The target is a DUF3293 domain-containing protein from the bacterium Thioalkalivibrio, and the sequence shown may be one domain of it. The binder is a minibinder of 69 residues.

Target sequence: MAPNSRGNGTPGDVPEAGAELARAYAATHYRIEPPGQAFVLRIGERDPGLEACLQAQSWRQASLLTAWNPRSRIVPEQENRERHARIKYELEQAGWACWPTIHRDPTGHWPDEPGYCVLGMGEADLDPWLIAFGQNAAVLIQPPSAPRLIWHPESRRPVSP

Starting binder sequence: MRRRRLSLSVFEAILRSGPAGRRYLARRFGVDAAPESEEELRRIAERLLEYYRTGDPSPLREFLRRRRR

Folding the sequences together gives this model.
């Protein structure tokens, strides 16, 4: 049994279509590039080097965000580059510091997505960014917990009749 | 003392996000905002930001009430 560790008990977790997407994210390698360093992170696997790097700069948490291919739909690369520049600009205007990231599917079934590790950003901060940029999920890094997915609010609440 | 840092442009993007954005704004700010133009969207976003920064919903609520006339 491969228990689904995507949710921390939020109502409305997406069990079917979300399960396939959650498996894809769990297989993703998240390369995070603070100045002069690089770490590769996976969902469910703590990275003590990254945790020490965050702690050395007095951060207790961070979140990984991308603006690439909104809603998991491939869009033209120029649009993706514009979205990537826009999320960085918006994060900076809102006062967030960021490290660049690359999110890579090692199987090659999904294209690489550049993104940002947003320092200090926690679960309570994420919904407006996921909504604003149309993204299915972000990755929360919050030691001592292992990295986990935080789903777009519309993916957490199934539509009731 | 700010906890959740958002900008004007993020509020504009939320307003452009269709039903997901509308549900978020209803839940977090207590308003049903469906802008009918880019000008109106920007004015609503400005008042959302003001509400977010100050905690005072009055300018946003008054703007939304008036535009229904």
């Amino acid at each position: 049994m491969a228990p689904n560790s995507r949710g921390n008990g939020t109502p409305g977790d997406v069990p079917e279509a979300g399960a396939e997407l959650a498996r894809a994210y769990a297989a993703t390698h998240y390369r995070i590039e603070p100045p002069g360093q690089a770490f590769v992170l996976r969902i469910g696997e703590r990275d003590p080097g990254l945790e020490a790097c965050l702690q050395a700069q007095s951060w207790r948490q961070a979140s990984l965000l991308t603006a690439w291919n909104p809603r998991s739909r491939i869009v033209p690369e120029q649009e993706n580059r514009e979205r990537h520049a826009r999320i960085k600009y918006e994060l900076e205007q809102a006062g967030w510091a960021c490290w660049p990231t690359i999110h890579r599917d090692p199987t090659g079934h999904w294209p690489d997505e550049p993104g940002y590790c947003v320092l200090g950003m926690g679960e309570a901060d994420l919904d407006p960014w996921l909504i604003a940029f149309g993204q299915n999920a972000a990755v929360l890094i919050q030691p001592p917990s292992a990295p986990r997915l935080i789903w777009h609010p519309e993916s957490r609440r199934p539509v009731s009749p | 003392m700010r906890r959740r840092r958002l900008s004007l442009s993020v509020f504009e993007a939320i307003l452009r996000s269709g039903p997901a954005g509308r549900r978020y704004l209803a839940r977090r700010f207590g308003v049903d905002a469906a802008p009918e133009s880019e000008e109106e969207l920007r004015r609503i976003a400005e008042r959302l930001l003001e509400y977010y920064r100050t905690g005072d919903p009055s300018p946003l609520r008054e703007f939304l009430r008036r535009r229904r006339r």

The site on the target has three parts. One helix presents R86, E90, Q93 and A94 and runs into a loop holding G95 and W96. A second helical stretch, D127 to A132, offers a largely nonpolar surface built from P128, W129, I131 and A132. Near the end of the chain, H152, P153, E154 and R157 add a more polar edge.

The starting binder meets this site with an N-terminal loop and two helices. In the loop, R5 forms a backbone hydrogen bond to the target's W96, L6 rests on P128 and W129, and S7 hydrogen-bonds to E90. In helix 1, V10, A13 and I14 face the nonpolar patch. In helix 2, Y24 covers D127, P128 and I131, while R23 pairs with E154.

All structures and binding effects here are computed, and only experiments could confirm them. Each mutant is compared with the template, meaning the best design so far.

### Mutant 1: R4M + S17N + R23Q

In the template, the binder's R4 only grazes A124 and D125, S17 hydrogen-bonds through its side chain to the backbone of I131, and R23 forms a salt bridge with E154 while sitting near the like-charged R157. R4M + S17N + R23Q is predicted to render the binder less potent at binding the target, so the template stays. N17 keeps the bond to I131 and also touches its side chain, but Q23 has no steady contact. A20 gains a backbone hydrogen bond to E154, and S9 loses its bond to E90. With three edits together, the contacts don't show which one costs binding.

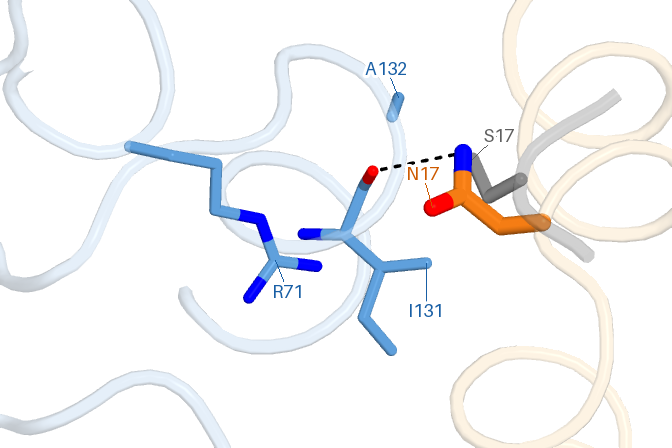
The S17N edit beside the target's R71, I131 and A132, with the old side chain in gray, the new one in orange and the target's residues in blue. The close-ups each come from a single predicted structure, whose polar contacts are dashed; the text counts only contacts that most of the models share.

### Mutant 2: R3L + V10I + I14T

R3 grazes the target's D125 from the loop. In helix 1, V10 sits against W129, and I14 covers P128, I131 and A132. R3L + V10I + I14T in the binder is expected to lower affinity for the target by a large margin, and the template is kept. The model finds no dependable placement for this mutant, so its new contacts can't be read. Threonine is smaller and more polar than isoleucine, which may suit the nonpolar patch poorly at position 14, but the edits aren't separated here.

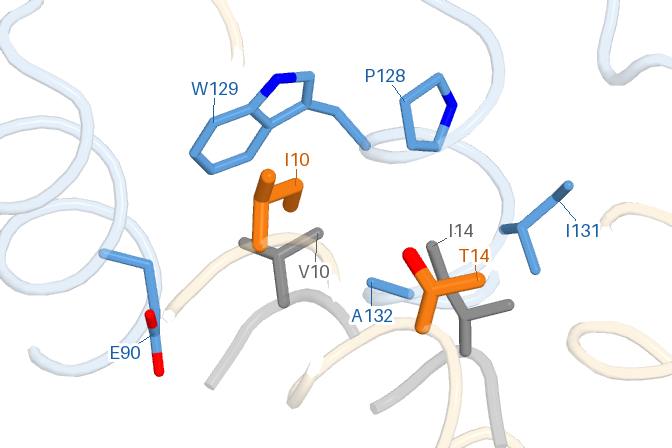
V10I and I14T near the target's E90, P128, W129, I131 and A132.

### Mutant 3: S17A

This edit stands alone. S17, in helix 1, hydrogen-bonds to the backbone of the target's I131. S17A likely favors complex formation, by a plain margin in the prediction, and the mutant becomes the template. A17 gives up the hydrogen bond and only brushes I131, while R23 no longer sits close to the like charge of R157. A small nonpolar side chain may simply be more at ease beside I131 than a polar one, though the contacts alone wouldn't have foretold a gain.

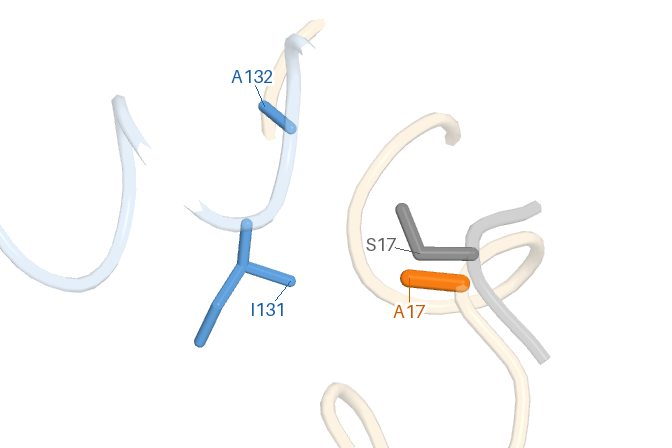
S17A beside the target's I131 and A132.

### Mutant 4: G21F

G21 lies in helix 2 and, having no side chain, does little more than graze the target's I131. Against the target, G21F makes for a much worse binder in the prediction, and the template is unchanged. No reliable arrangement of the complex emerges, so there are no new contacts to interpret. The likely reason is size: phenylalanine puts a bulky ring where the template has only a hydrogen.

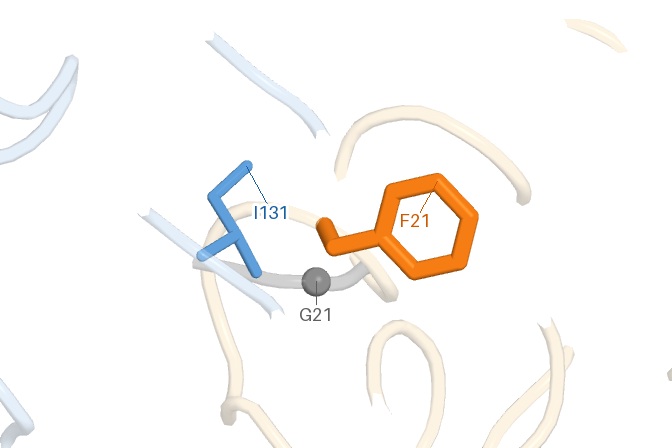
G21F laid onto the earlier design's pose, near the target's I131.

### Mutant 5: S7T

S7 sits in the N-terminal loop and hydrogen-bonds to the target's E90. The likely effect of S7T is that binding gets much stronger, as modelled, and the mutant becomes the template. T7 keeps the hydrogen bond and also rests against Q93 and A94. R5 now makes its backbone hydrogen bond to W96, whereas R4 loses contact with W96 and V10 with E90. Threonine keeps serine's hydroxyl and adds a methyl group, so it can probably serve the polar and nonpolar neighbors at once.

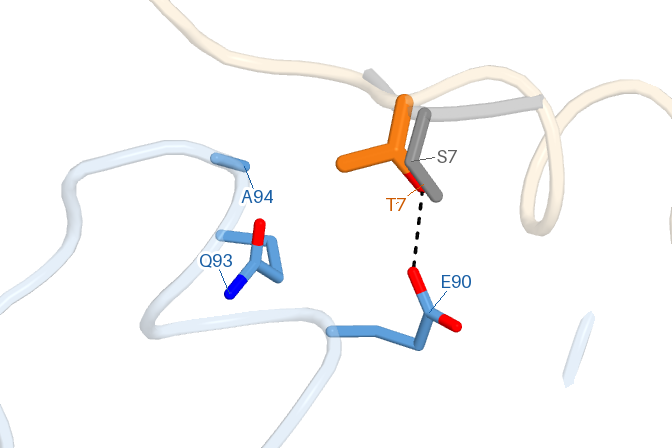
S7T beside the target's E90, Q93 and A94.

### Mutant 6: A13P

A13 is a small residue in helix 1 that rests on the target's A132. A13P is predicted to render the binder far less potent at binding the target, and the template stands. The mutant has no trustworthy modelled pose. Proline lacks the backbone hydrogen that a helix normally uses for its internal bonding, so the edit probably disturbs the helix that carries several of the binder's contacts.

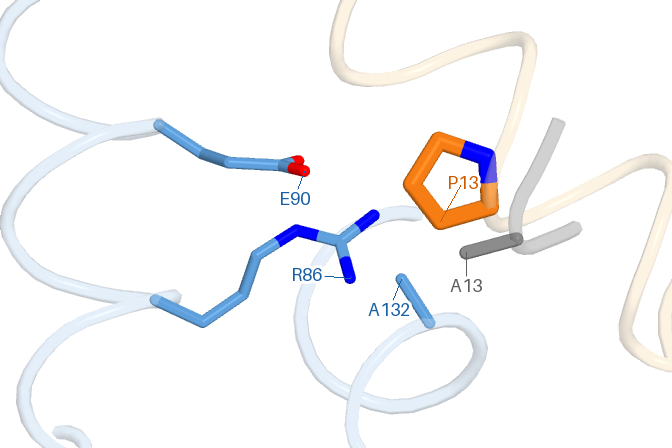
A13P near the target's R86, E90 and A132.

### Mutant 7: V10I

V10 faces the target's W129 from helix 1. Tested alone on this template, V10I in the binder is expected to leave affinity for the target about intact, and the template is retained. I10 reaches E90, W129 and A132, but I14 loses its own contact with A132. The larger nonpolar side chain may thus take over contact that a neighbor already supplied, leaving little net change.

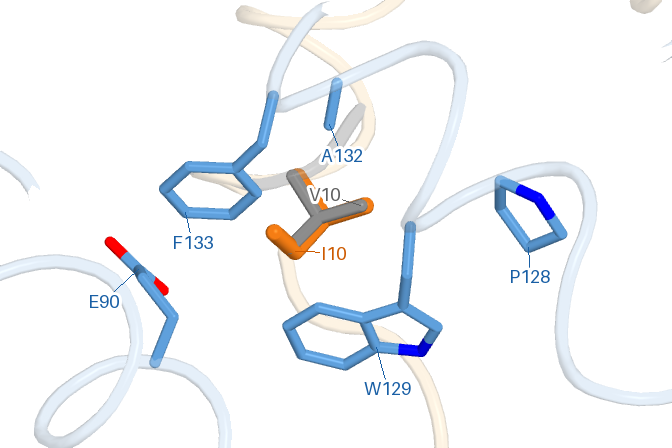
V10I among the target's E90, P128, W129, A132 and F133.

### Mutant 8: S9A + Y24W + R28E

S9 in helix 1 hydrogen-bonds to the target's E90. In helix 2, Y24 covers D127, P128 and I131, while R28 has no steady contact. S9A + Y24W + R28E likely favors complex formation, a plain predicted gain, and the mutant becomes the template. A9 trades the hydrogen bond for simple contact with E90, W24 stays on P128 and I131 but leaves D127, and E28 still touches nothing steadily. Tryptophan's large aromatic surface suits a nonpolar patch, yet the gain belongs to the three edits jointly.

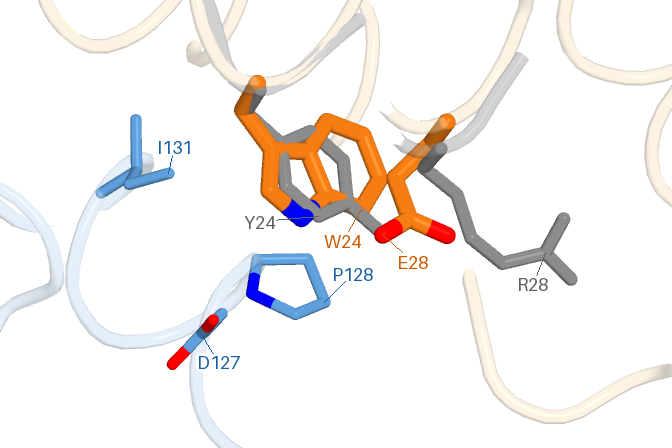
Y24W and R28E near the target's D127, P128 and I131.

### Mutant 9: T7N + A9Y + A13W

T7 hydrogen-bonds to the target's E90 and touches Q93 and A94, A9 rests on E90, and A13 rests on A132. Against the target, T7N + A9Y + A13W makes for a worse binder in the prediction, so the template remains. N7 hydrogen-bonds to E90, including its backbone, but leaves Q93 and A94. Y9 spreads over R86, E90 and F133, W13 stays on A132, and V10 gains P128 and A132. More contact doesn't mean better predicted binding here. The lost nonpolar contact at position 7 may contribute, but no single edit can be blamed.

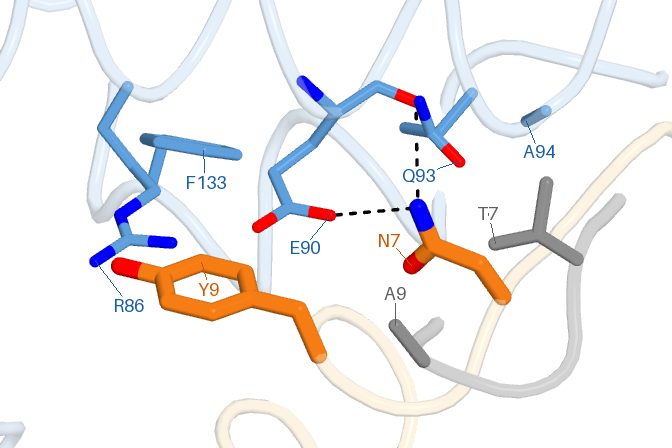
T7N and A9Y among the target's R86, E90, Q93, A94 and F133.

### Mutant 10: L6F

L6, in the N-terminal loop, lies against the target's P128 and W129. The likely effect of L6F is that binding gets much weaker, according to the model, and the template is kept. F6 still touches both residues, so the direct contacts don't explain the drop. Nearby, R5 loses its side-chain hydrogen bond to the backbone of G95, and A9 loses contact with E90. Perhaps the bulkier ring fits only by disturbing its neighbors.

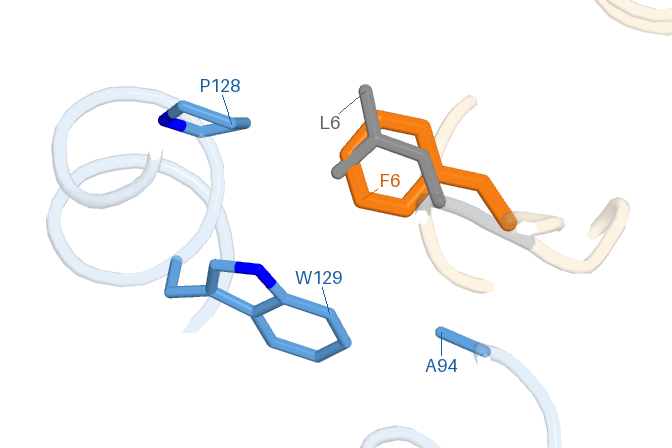
L6F beside the target's A94, P128 and W129.

### Mutant 11: V10F + I14P + A17E

All three edits fall in helix 1. V10 meets the target's W129, I14 covers P128, I131 and A132, and A17 grazes I131. V10F + I14P + A17E is predicted to render the binder far less potent at binding the target, leaving the template as it was. The model can't place the mutant with any assurance. Proline within a helix is a likely source of trouble, but the larger ring at 10 and the new charge at 17 arrive with it, so the cause stays open.

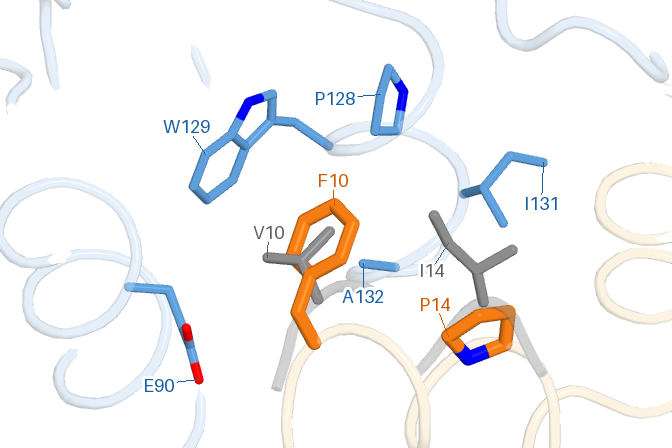
V10F and I14P near the target's E90, P128, W129, I131 and A132.

### Mutant 12: W24V

W24 in helix 2 covers the target's P128 and I131. W24V in the binder is expected to lower affinity for the target sharply, and the template holds. V24 reaches only I131. V10 picks up P128, but I14 loses A132 and R27 comes close to the like-charged R156. Valine is nonpolar too, so the likely shortfall is size and aromatic surface: it is too small to cover what tryptophan covers.

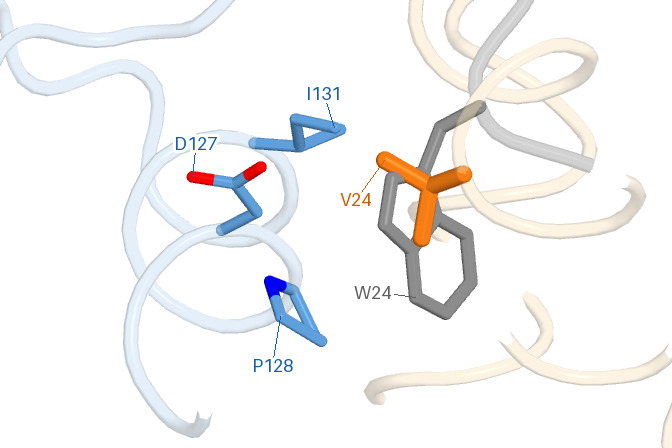
W24V near the target's D127, P128 and I131.

### Mutant 13: A13L

A13 touches the target's A132 from helix 1. A13L likely leaves complex formation almost unaffected, and the template is retained. L13 keeps A132 and adds F133. The bigger nonpolar side chain is evidently tolerated in the model, but the contacts don't show why the extra reach brings no predicted benefit.

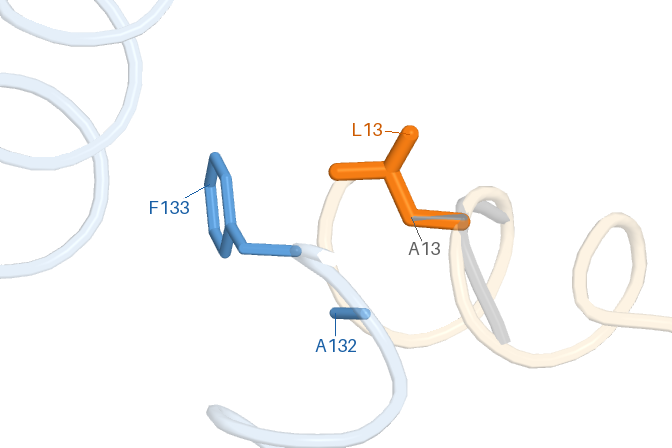
A13L beside the target's A132 and F133.

### Mutant 14: I14S

I14 occupies the middle of the nonpolar patch, touching the target's P128, I131 and A132. Against the target, I14S makes for a far worse binder in the prediction, and the template stays. S14 merely brushes P128 and I131 and loses A132. V10 gains P128, while R27 approaches R156, another positive charge. A small polar side chain probably can't replace the nonpolar contact that isoleucine gives.

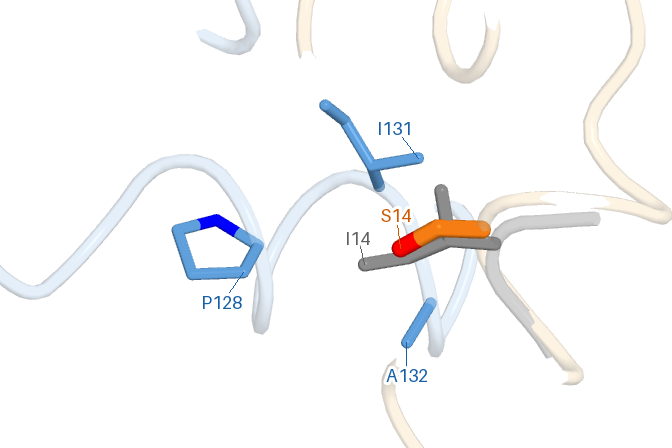
I14S among the target's P128, I131 and A132.

### Mutant 15: R4K + A9G + E28V

R4 grazes the target's A94, A9 rests on E90, and E28 has no steady contact. The likely effect of R4K + A9G + E28V is that binding gets neither clearly stronger nor clearly weaker, and the template is kept. K4 grazes A94 and G95, G9 grazes E90, and V28 touches nothing steadily. V10 gains E90 and A17 gains I131, but R5 loses its hydrogen bond to the backbone of G95. The edited residues contribute little direct contact, which may be why the set is tolerated, although opposing effects could also cancel.

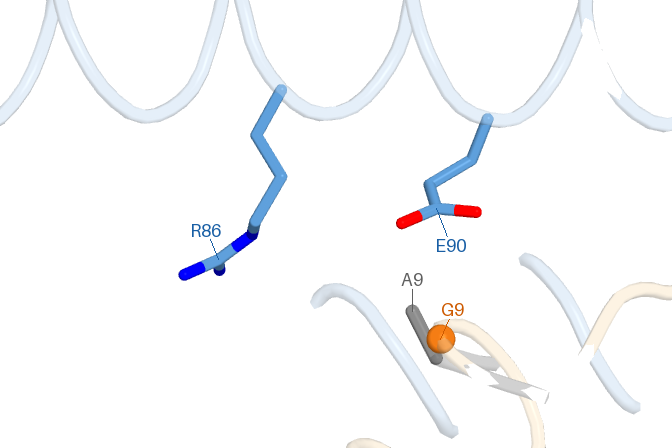
A9G near the target's R86 and E90.

### Mutant 16: W24T

W24 again covers the target's P128 and I131. W24T is predicted to render the binder far less potent at binding the target, and the template is unchanged. T24 holds on to I131 but loses P128. V10 touches P128 instead, and E28 comes near D127, a like charge. Threonine is small, partly polar and not aromatic, so it probably leaves much of this nonpolar surface uncovered.

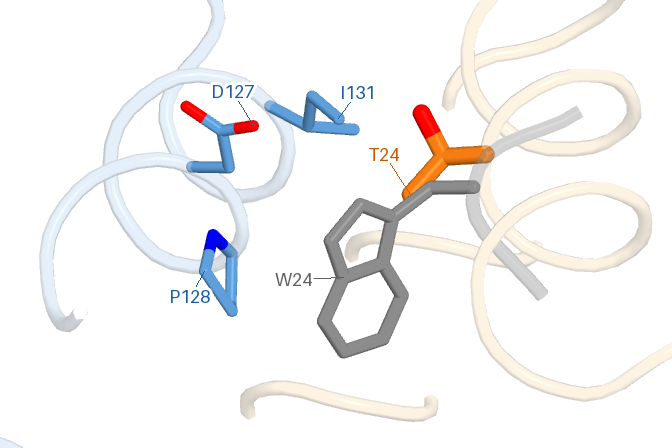
W24T near the target's D127, P128 and I131.

### Mutant 17: V10I + A17S + W24Y

V10 meets the target's W129, A17 grazes I131, and W24 covers P128 and I131. V10I + A17S + W24Y in the binder is expected to leave affinity for the target roughly intact, so the template remains. I10 touches E90, W129, A132 and F133, S17 hydrogen-bonds to the backbone of I131, and Y24 reaches D127, P128 and I131. I14 loses A132. Tyrosine is still a large aromatic residue, which may be why the change at 24 is tolerated in this combination.

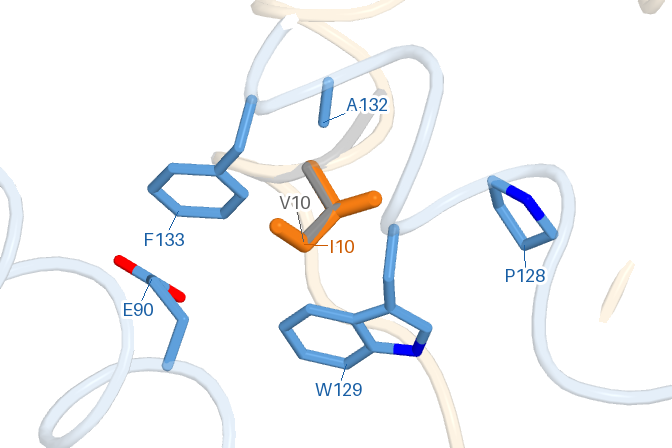
V10I among the target's E90, P128, W129, A132 and F133.

### Mutant 18: R5I + A17L + A20F

R5 hydrogen-bonds through its side chain to the backbone of the target's G95, forms a backbone hydrogen bond to W96 and rests against W96. A17 grazes I131, and A20 touches E154. R5I + A17L + A20F likely disfavors complex formation, with a large predicted loss, and the template stands. No firm pose emerges. Isoleucine's side chain can't form hydrogen bonds, so the one to G95 must go, but two larger helix residues arrive at the same time and the blame can't be divided.

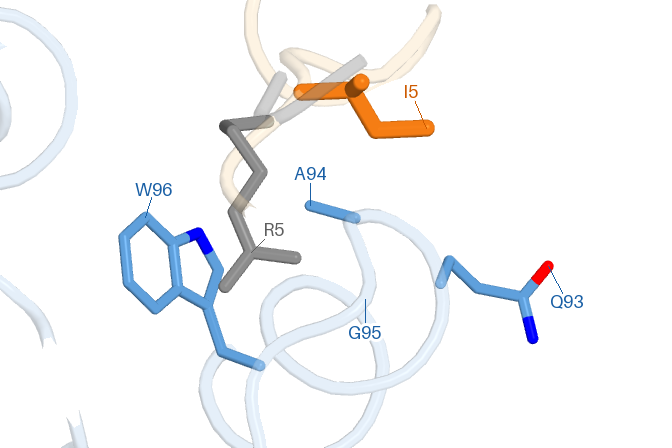
R5I near the target's Q93, A94, G95 and W96.

### Mutant 19: R23N

R23 in helix 2 forms a salt bridge with the target's E154 but also sits near the positive charge of R157. Against the target, R23N makes for a nearly unchanged binder in the prediction, and the template is kept. N23 has no steady contact, while A20 gains a backbone hydrogen bond to E154. The salt bridge may be worth little because R157 lies so near, and the new bond may make up part of the loss.

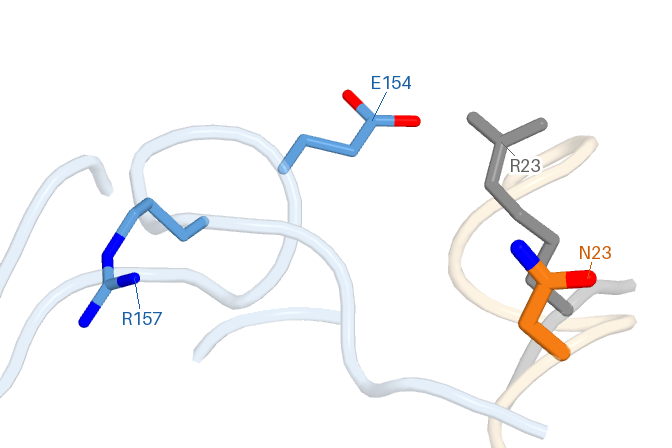
R23N beside the target's E154 and R157.

### The best design

The best design is the template formed by mutant 8. It differs from the starting binder by S7T + S9A + S17A + Y24W + R28E, and its predicted binding is far better than the start's.

Final binder sequence: MRRRRLTLAVFEAILRAGPAGRRWLAREFGVDAAPESEEELRRIAERLLEYYRTGDPSPLREFLRRRRR

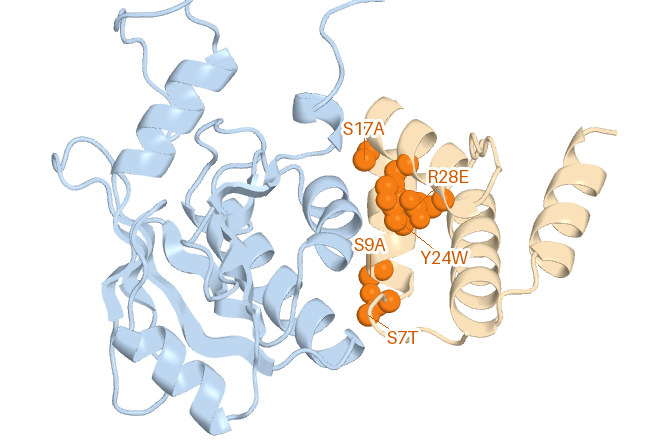
The whole final complex, with the target in pale blue, the binder in pale orange and the side chains that differ from the start as orange spheres.

### What this target wants from a binder

The predictions favor a binder that covers the target's P128, W129, I131 and A132 with well-fitted nonpolar side chains. Position 24 needs a large aromatic residue: tryptophan serves well and tyrosine is tolerated in combination, while valine and threonine each cost much. Position 14 favors isoleucine, and serine alone is strongly disfavored. Position 6 favors leucine over the bulkier phenylalanine. Position 10 accepts valine or isoleucine about equally.

Around E90, Q93 and A94, position 7 favors threonine, which pairs a hydroxyl with a methyl group. Serine is weaker, and asparagine appears only in a losing combination. At position 5, arginine's contacts with G95 and W96 look worth keeping, though its replacement was never tested alone.

Size matters where the helices run close to the target. Position 17 favors alanine over serine in the direct test, though serine is tolerated in a later combination. Position 13 accepts alanine or leucine but not proline, and position 21 favors glycine over phenylalanine. Position 20 is safest left as alanine, since phenylalanine was seen only in a failing group.

Other positions ask for less. The salt bridge from position 23 to E154 appears dispensable when asparagine replaces arginine, and position 28 makes no steady contact with arginine, glutamate or valine. What the predictions advise against is proline in helix 1, small or polar replacements at 14 and 24, and added bulk at 6 or 21. Extra contacts alone are no assurance of stronger predicted binding.